# Tuning a minibinder against an OmpA-like domain

The starting design was an 80-residue helical minibinder that rested its third and fourth helices against an OmpA-like domain-containing protein from Cupriavidus. All structures and binding outcomes here were computed, and none was measured in an experiment.

Target sequence: MIASKPLMATACLAVSLNALACKPLGLDTEVQFERSATTLTASNVRKLAHWHAAIVENFHDKGAYLGELKIAPSLGVSTRLAQQREGHLRLLLGQLGVKPDRLEIRTFAFKGSDPERTDIAGIGFEPDCPNPCCPGPEPMEKR

Starting design: MKYDREEIEEAFDFLAKNPEKLGLDSKALESAYKAYQNGTITEADLDLLIAIYAAHEDGKPGSEELFRSLYRRFIERVSR

Predicted starting complex, target first:
């Protein structure tokens, strides 16, 4: 069997404890747009804010933020809608203090058939520390 | 409307109880509330206010310094 797609999503290596016991938890989050919506629901705004506050508490924003959005015109997410969603996320994260040069958002053509998955945005944080045994959720001020 | 009026009012009431502890200018806070009442506050500004208040109210991770800086940012954006 030849899988041309990377299996990195299936690898969910954040849960693979056999290789990297030092990986911090909570470095990724997902938020969901309602169908055709250009902005997040109130609950997802709160979810993103809670997640970001934890990142600042534990890492003092020393790292990079990575976002993923979908394009799926046949499933209702046009290029324009994806661009509007990207602008919303950039504005919200910028207002919360995420520096633009520390934020990358990528938009991918969605290959699946489930429309609900096209409305999910992934946001991750990658700490500046170069090895997987960097401090976890402990306050960075102890350092 | 994305946010309930009661939720927005609760957040503003929280800020108004002791603006000095939050590092807020009382006149700027009053201007921000008037912008809300007049309908000139943007959804993005409300997103910021509600996000900060929700995280702060839960006592979830974040230092008091973080919350003070975020509330100040909100007030500065809205009171211009």

The binder's helix 3 lay across target Val45, Arg46, His50 and Gln95, while helix 4 met target Ala53, Val56, Gln95 and Leu96. At one edge, the binder's N-terminal loop touched target Leu40 through Ala42. Each variant was made from the best design so far, called the baseline.

## Variant 1

Binder glutamate 7 and isoleucine 50 were both mutated to lysine. Glu7, in helix 1, had formed a salt bridge with target Arg46, which Ile50 grazed from helix 3.

This binder was predicted to bind far more weakly than the baseline and had no reliable pose. Two new positive charges near an arginine probably caused repulsion, though their effects could not be separated.

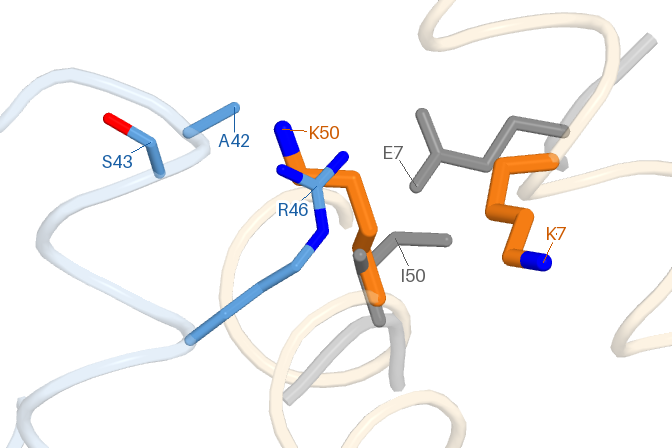
Glutamate 7 and isoleucine 50 to lysine, laid onto the earlier pose near target Ala42, Ser43 and Arg46, with old side chains gray, new ones orange and target residues blue. In every panel, a dashed line is a polar contact in that particular model; the description keeps to bonds found in a majority of the models.

## Variant 2

In the binder's N-terminal loop, tyrosine 3 was changed to phenylalanine. The tyrosine had rested against target Ala42.

Built from the unchanged baseline, this variant was modelled as much the weaker binder. Its placement was uncertain, and the original contact did not explain why losing a hydroxyl mattered so much.

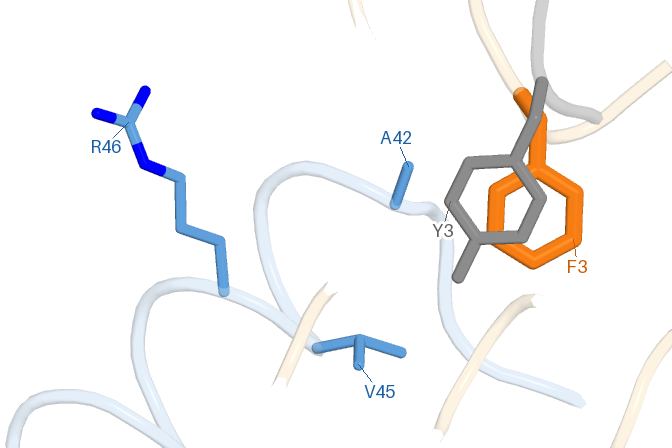
Tyrosine 3 to phenylalanine, beside target Ala42, Val45 and Arg46.

## Variant 3

The mutation was arginine 73 to leucine, in binder helix 4. The arginine had leaned on target Gln95 and hydrogen-bonded to its backbone.

Against the baseline, the variant lost heavily on predicted affinity. No dependable pose emerged, perhaps because a leucine side chain cannot donate that hydrogen bond.

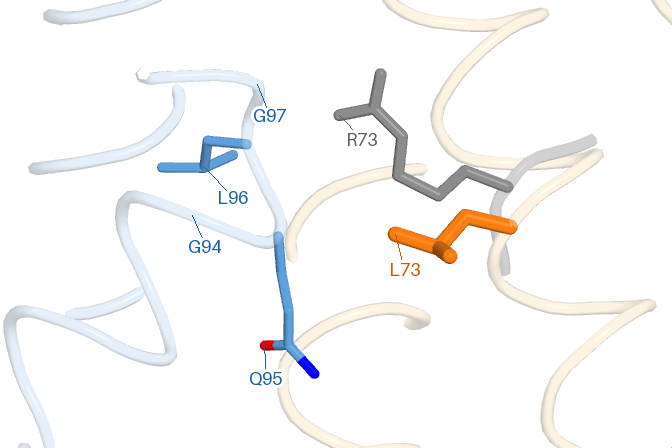
Arginine 73 to leucine, near target Gly94 through Gly97.

## Variant 4

Also in binder helix 4, leucine 66 was mutated to tyrosine. The leucine had sat against target Ala53 and Val56.

According to the prediction, this variant bound better than the baseline, and it was carried forward. Tyr66 kept both contacts and added packing and a hydrogen bond with target His52. A ring tipped with a hydroxyl seemed to suit a nonpolar patch bordered by histidine.

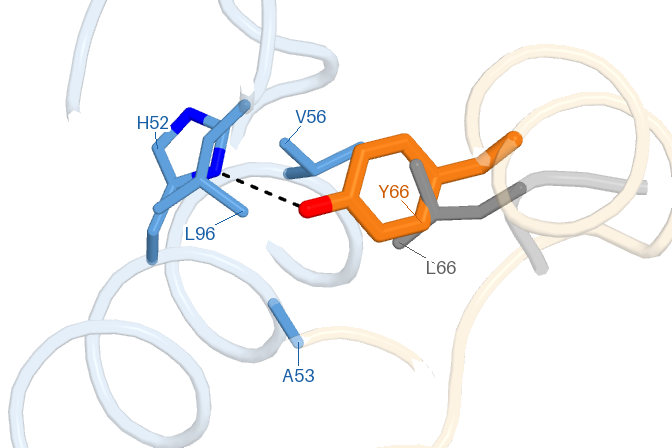
Leucine 66 to tyrosine, with target His52, Ala53, Val56 and Leu96.

## Variant 5

This variant combined leucine 48 to lysine, in binder helix 3, with arginine 73 to methionine. Both old residues had touched target Gln95, and in this baseline Arg73 hydrogen-bonded to the target backbone at Gly94 and Gln95.

The binder was expected to bind far more weakly than the baseline and could not be placed with confidence. Burying a charge or losing the backbone bonds could each have been responsible.

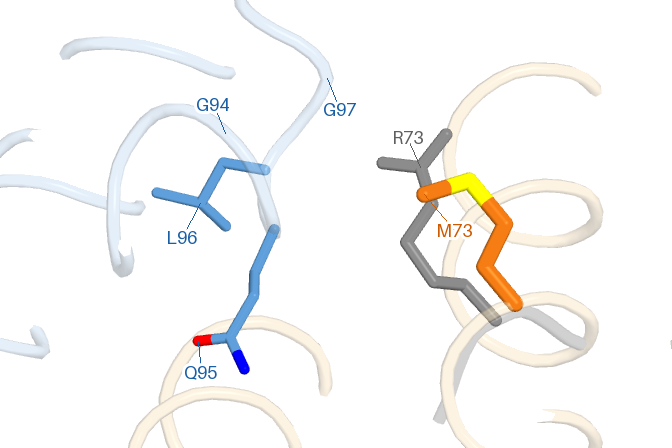
Arginine 73 to methionine, near target Gly94 through Gly97.

## Variant 6

Binder lysine 2 was changed to glutamate. This loop residue had contacted target Leu40, Thr41 and Ala42, with a hydrogen bond to the Leu40 backbone.

The variant was computed to be a much weaker binder than the baseline. The pose shifted, and Glu2 bonded to the backbone of target Ala42 instead. Binder Ala51 settled against target Val45, but binder Glu7 and Ile50 lost target Arg46, and binder Glu43 lost target Thr39. The charge reversal apparently disturbed more than its own loop.

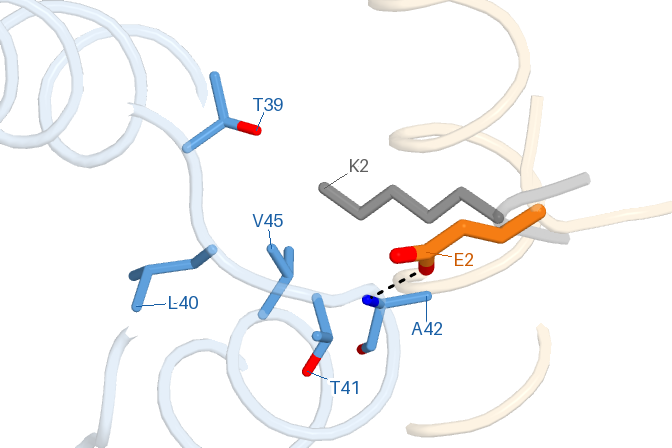
Lysine 2 to glutamate, beside target Thr39 through Ala42 and Val45.

## Variant 7

In binder helix 3, alanine 51 was mutated to leucine. The alanine had only brushed target Val45, Ala49 and Leu96.

Against the baseline, this variant lost by a wide margin on predicted affinity. Leu51 packed against all three residues, but the hydrogen bond from binder Glu43 to target Thr39 disappeared. The longer side chain may have improved local contact at the expense of the overall fit.

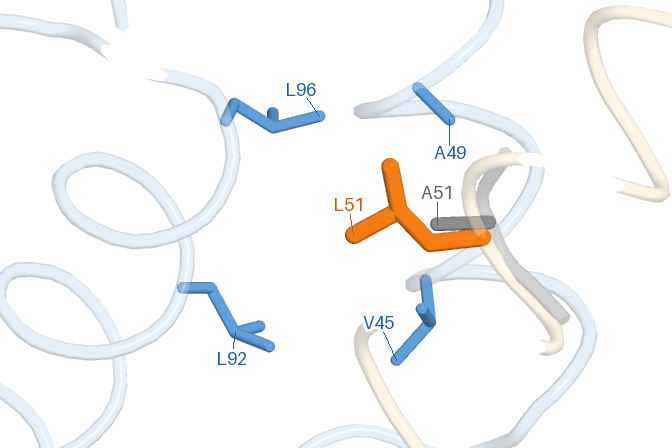
Alanine 51 to leucine, among target Val45, Ala49, Leu92 and Leu96.

## Variant 8

Next came binder alanine 51 to glutamate, replacing the same light contacts with target Val45, Ala49 and Leu96.

According to the prediction, the variant bound far worse than the baseline, with no trustworthy pose. A carboxylate would probably have had to shed water here, with nothing on these nonpolar side chains to compensate.

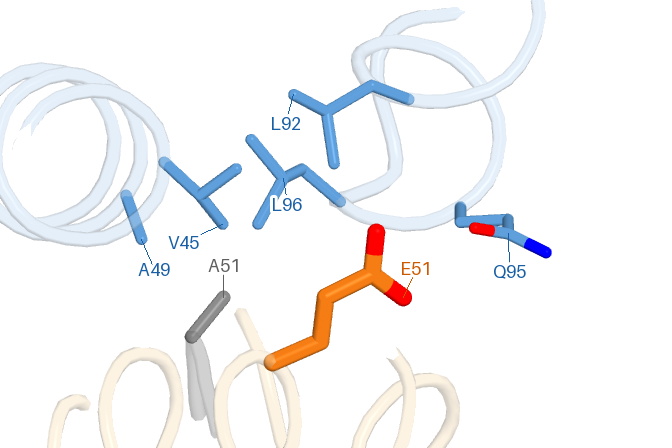
Alanine 51 to glutamate, near target Val45, Ala49, Leu92, Gln95 and Leu96.

## Variant 9

Two neighbours in binder helix 3 changed: aspartate 47 to arginine and leucine 48 to isoleucine. They had rested on target Val45 and Gln95, respectively.

This binder was predicted to bind much more weakly than the baseline, and its position was unresolved. Either the bulky charge reversal or isoleucine's branching near the helix backbone might have spoiled the fit.

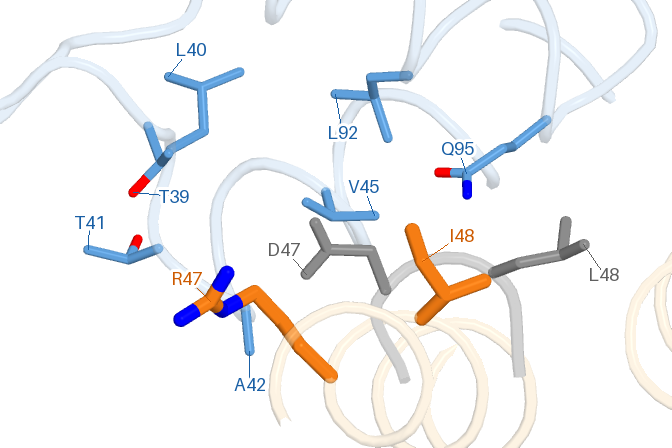
Aspartate 47 to arginine and leucine 48 to isoleucine, with target residues including Val45, Leu92 and Gln95.

## Variant 10

Glutamate 43, in binder helix 3, was mutated to phenylalanine. It had hydrogen-bonded to target Thr39.

Built from the baseline, the variant was modelled as the weaker binder by far. It found no convincing pose, possibly because a bulky ring could not replace that polar contact.

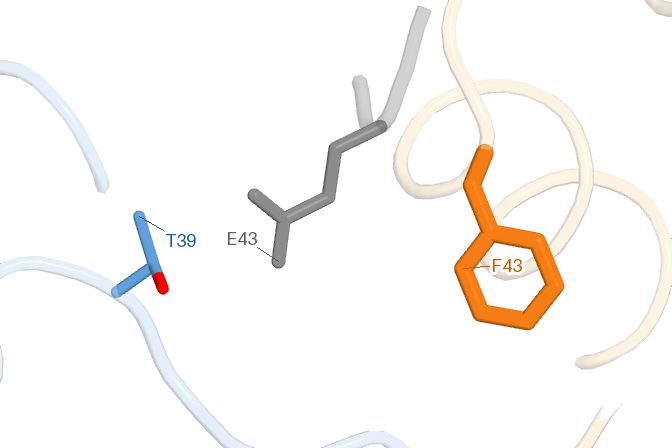
Glutamate 43 to phenylalanine, beside target Thr39.

## Variant 11

Binder helix 4 took two mutations, arginine 73 to lysine and arginine 77 to tyrosine. Both arginines had lain against target Gln95, with Arg73 also bonding to the target backbone.

Against the baseline, the pair lost badly on computed affinity and gave no reliable pose. Lysine keeps the charge but may not have reproduced arginine's hydrogen-bond geometry. The tyrosine could equally have been at fault.

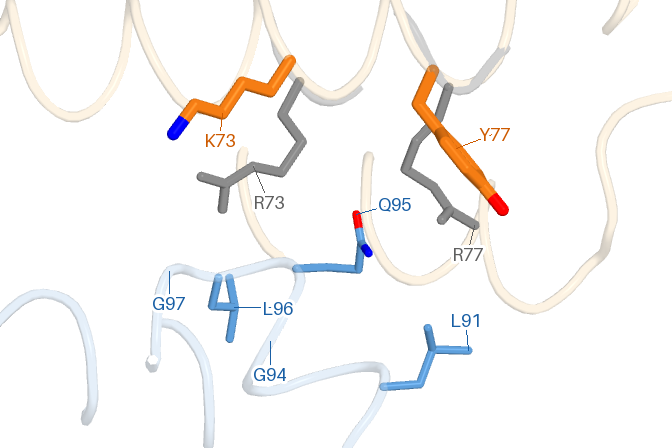
Arginine 73 to lysine and arginine 77 to tyrosine, laid onto the earlier pose near target Leu91 and Gly94 through Gly97.

## Variant 12

This variant paired leucine 48 to phenylalanine with alanine 51 to proline, both in binder helix 3. Leu48 had touched target Gln95, while Ala51 had skimmed target Val45, Ala49 and Leu96.

According to the prediction, it bound better than the baseline, and both mutations were carried forward alongside Tyr66. In a shifted pose, Phe48 covered target Leu92, Gln95 and Leu96, and Pro51 met target Ala42, Val45 and Arg46. Binder Ala55 gained packing against target Arg46 and His50, and binder Asp58 formed a salt bridge with that arginine. Binder Lys2 let go of the target.

Proline usually strains a helix, but here its compact ring and the broader phenylalanine may together have reseated helix 3. Neither was tried alone, so neither could take the credit.

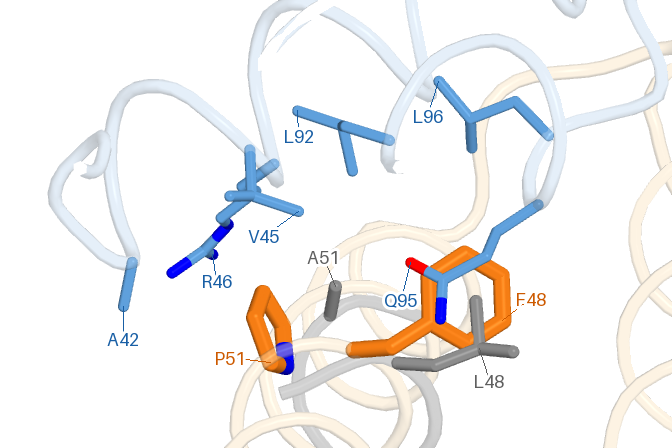
Leucine 48 to phenylalanine and alanine 51 to proline, with the old binder laid onto the new pose, near target Ala42, Val45, Arg46, Leu92, Gln95 and Leu96.

## Variant 13

In the loop between binder helices 3 and 4, serine 63 was changed to alanine. It had made only glancing contact with target Ala53.

This binder was expected to bind far more weakly than the new baseline. Ala63 made no consistent contact, while binder Tyr3 and Phe67 gained packing with target Ala42 and Ala53, respectively. These contacts did not explain the drop, though the serine might have helped shape the loop.

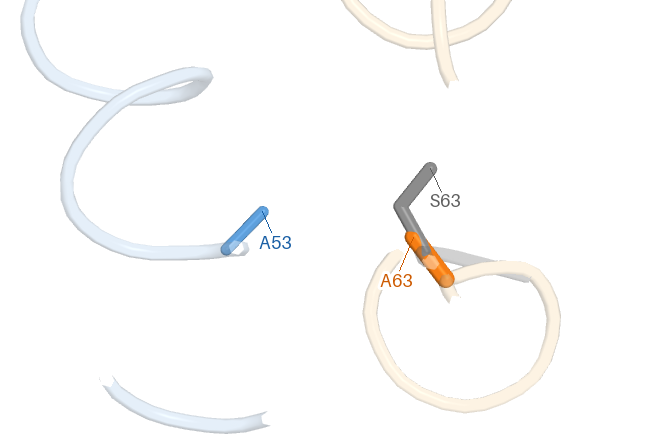
Serine 63 to alanine, near target Ala53.

## Variant 14

Binder alanine 55 was mutated to glycine. From helix 3, it had nestled against target Arg46 and His50.

The variant was computed to be a far weaker binder than the baseline. Gly55 scarcely reached either residue, binder Ala54 lost target Arg46, and binder Asp58 lost its salt bridge and hydrogen bond. Removing a methyl group probably loosened both the packing and the helix.

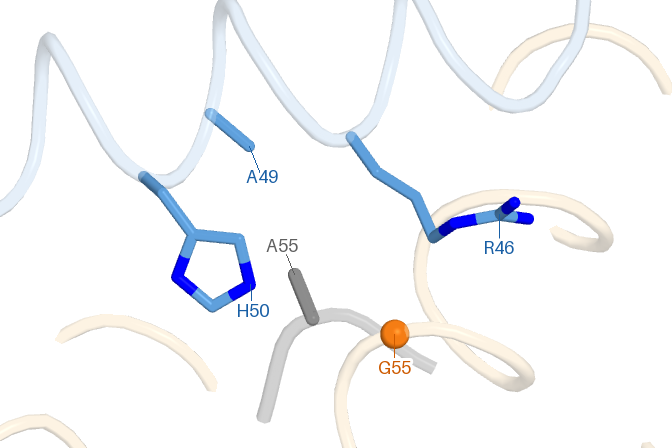
Alanine 55 to glycine, with target Arg46, Ala49 and His50.

## Variant 15

The mutation was aspartate 47 to serine, in binder helix 3. In the current pose, the aspartate only grazed target Val45.

Against the baseline, the variant lost heavily on predicted affinity. Ser47 grazed the same valine, so the contacts offered no explanation.

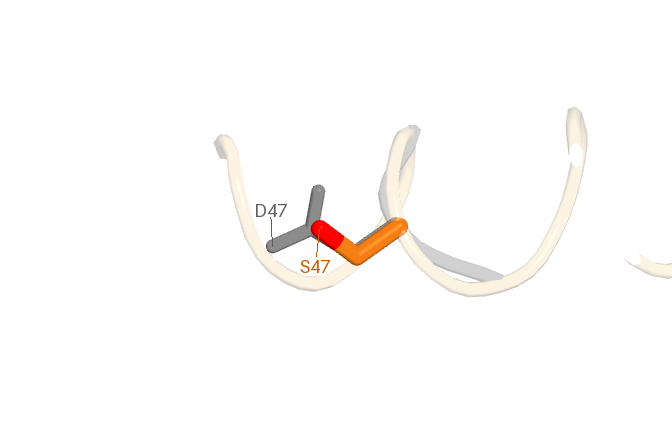
Aspartate 47 to serine, with no target residue close enough to draw.

## Variant 16

Binder aspartate 58 was changed to alanine, and loop glycine 62 to lysine. Asp58 had reached from helix 3 to form a salt bridge with target Arg46 and a hydrogen bond with target His50. Gly62 had brushed target Glu57.

According to the prediction, this variant bound much worse than the baseline. Ala58 made no lasting contact, and Lys62 still only brushed the glutamate. The pose shifted, with binder Tyr3 replacing Pro51 against target Ala42 and binder Ala55 losing its packing. Removing the carboxylate seemed the likelier cause, but was not tested alone.

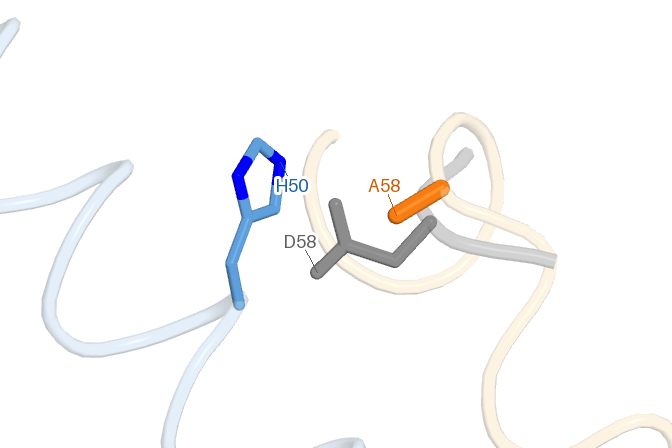
Aspartate 58 to alanine, with the old binder laid onto the new pose, beside target His50.

## Variant 17

This variant combined tyrosine 53 to histidine in binder helix 3 with phenylalanine 67 to leucine in helix 4. Tyr53 had no regular target contact, and Phe67 had just reached target Ala49.

The binder was predicted to bind far more weakly than the baseline, and its pose was uncertain. Such sparse contacts explained little, but the rings may have supported the binder's own fold.

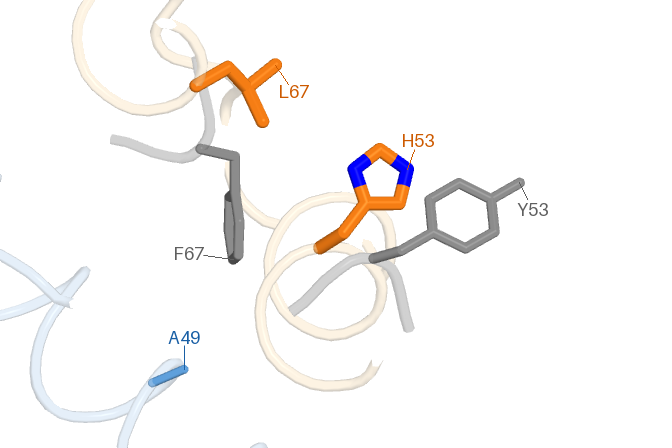
Tyrosine 53 to histidine and phenylalanine 67 to leucine, with target Ala49.

## What the target wanted

The best design was variant 12, carrying leucine 48 to phenylalanine, alanine 51 to proline and leucine 66 to tyrosine. It was predicted to bind far better than the starting design, with a confidently modelled interface.

Final design: MKYDREEIEEAFDFLAKNPEKLGLDSKALESAYKAYQNGTITEADLDFLIPIYAAHEDGKPGSEEYFRSLYRRFIERVSR

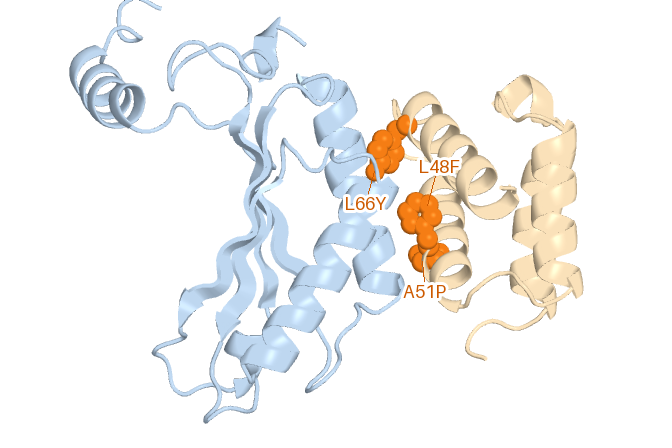
The final complex, with the target pale blue, the binder pale orange and the mutated side chains Phe48, Pro51 and Tyr66 as orange spheres.

Along binder helix 3, the predictions favored an aromatic ring at position 48 over target Leu92 and Leu96, paired with proline at 51 against target Ala42, Val45 and Arg46. Small alanines at 54 and 55 sat close to that arginine, and an acidic side chain at 58 engaged both it and target His50, which binder Lys60 also touched.

Along helix 4, they favored tyrosine at 66 for target His52, Ala53 and Val56, and arginine at 73, which in the final pose bonded to the backbone of target Leu96. Binder Leu70 and Arg77 completed the packing against target Leu96 and Gln95.

The predictions argued against leucine or glutamate at binder position 51, glycine at 55, and every variant that removed Asp58 or Arg73. They also favored leaving binder Tyr3, Asp47 and Ser63 alone, since even modest changes at these peripheral positions were costly.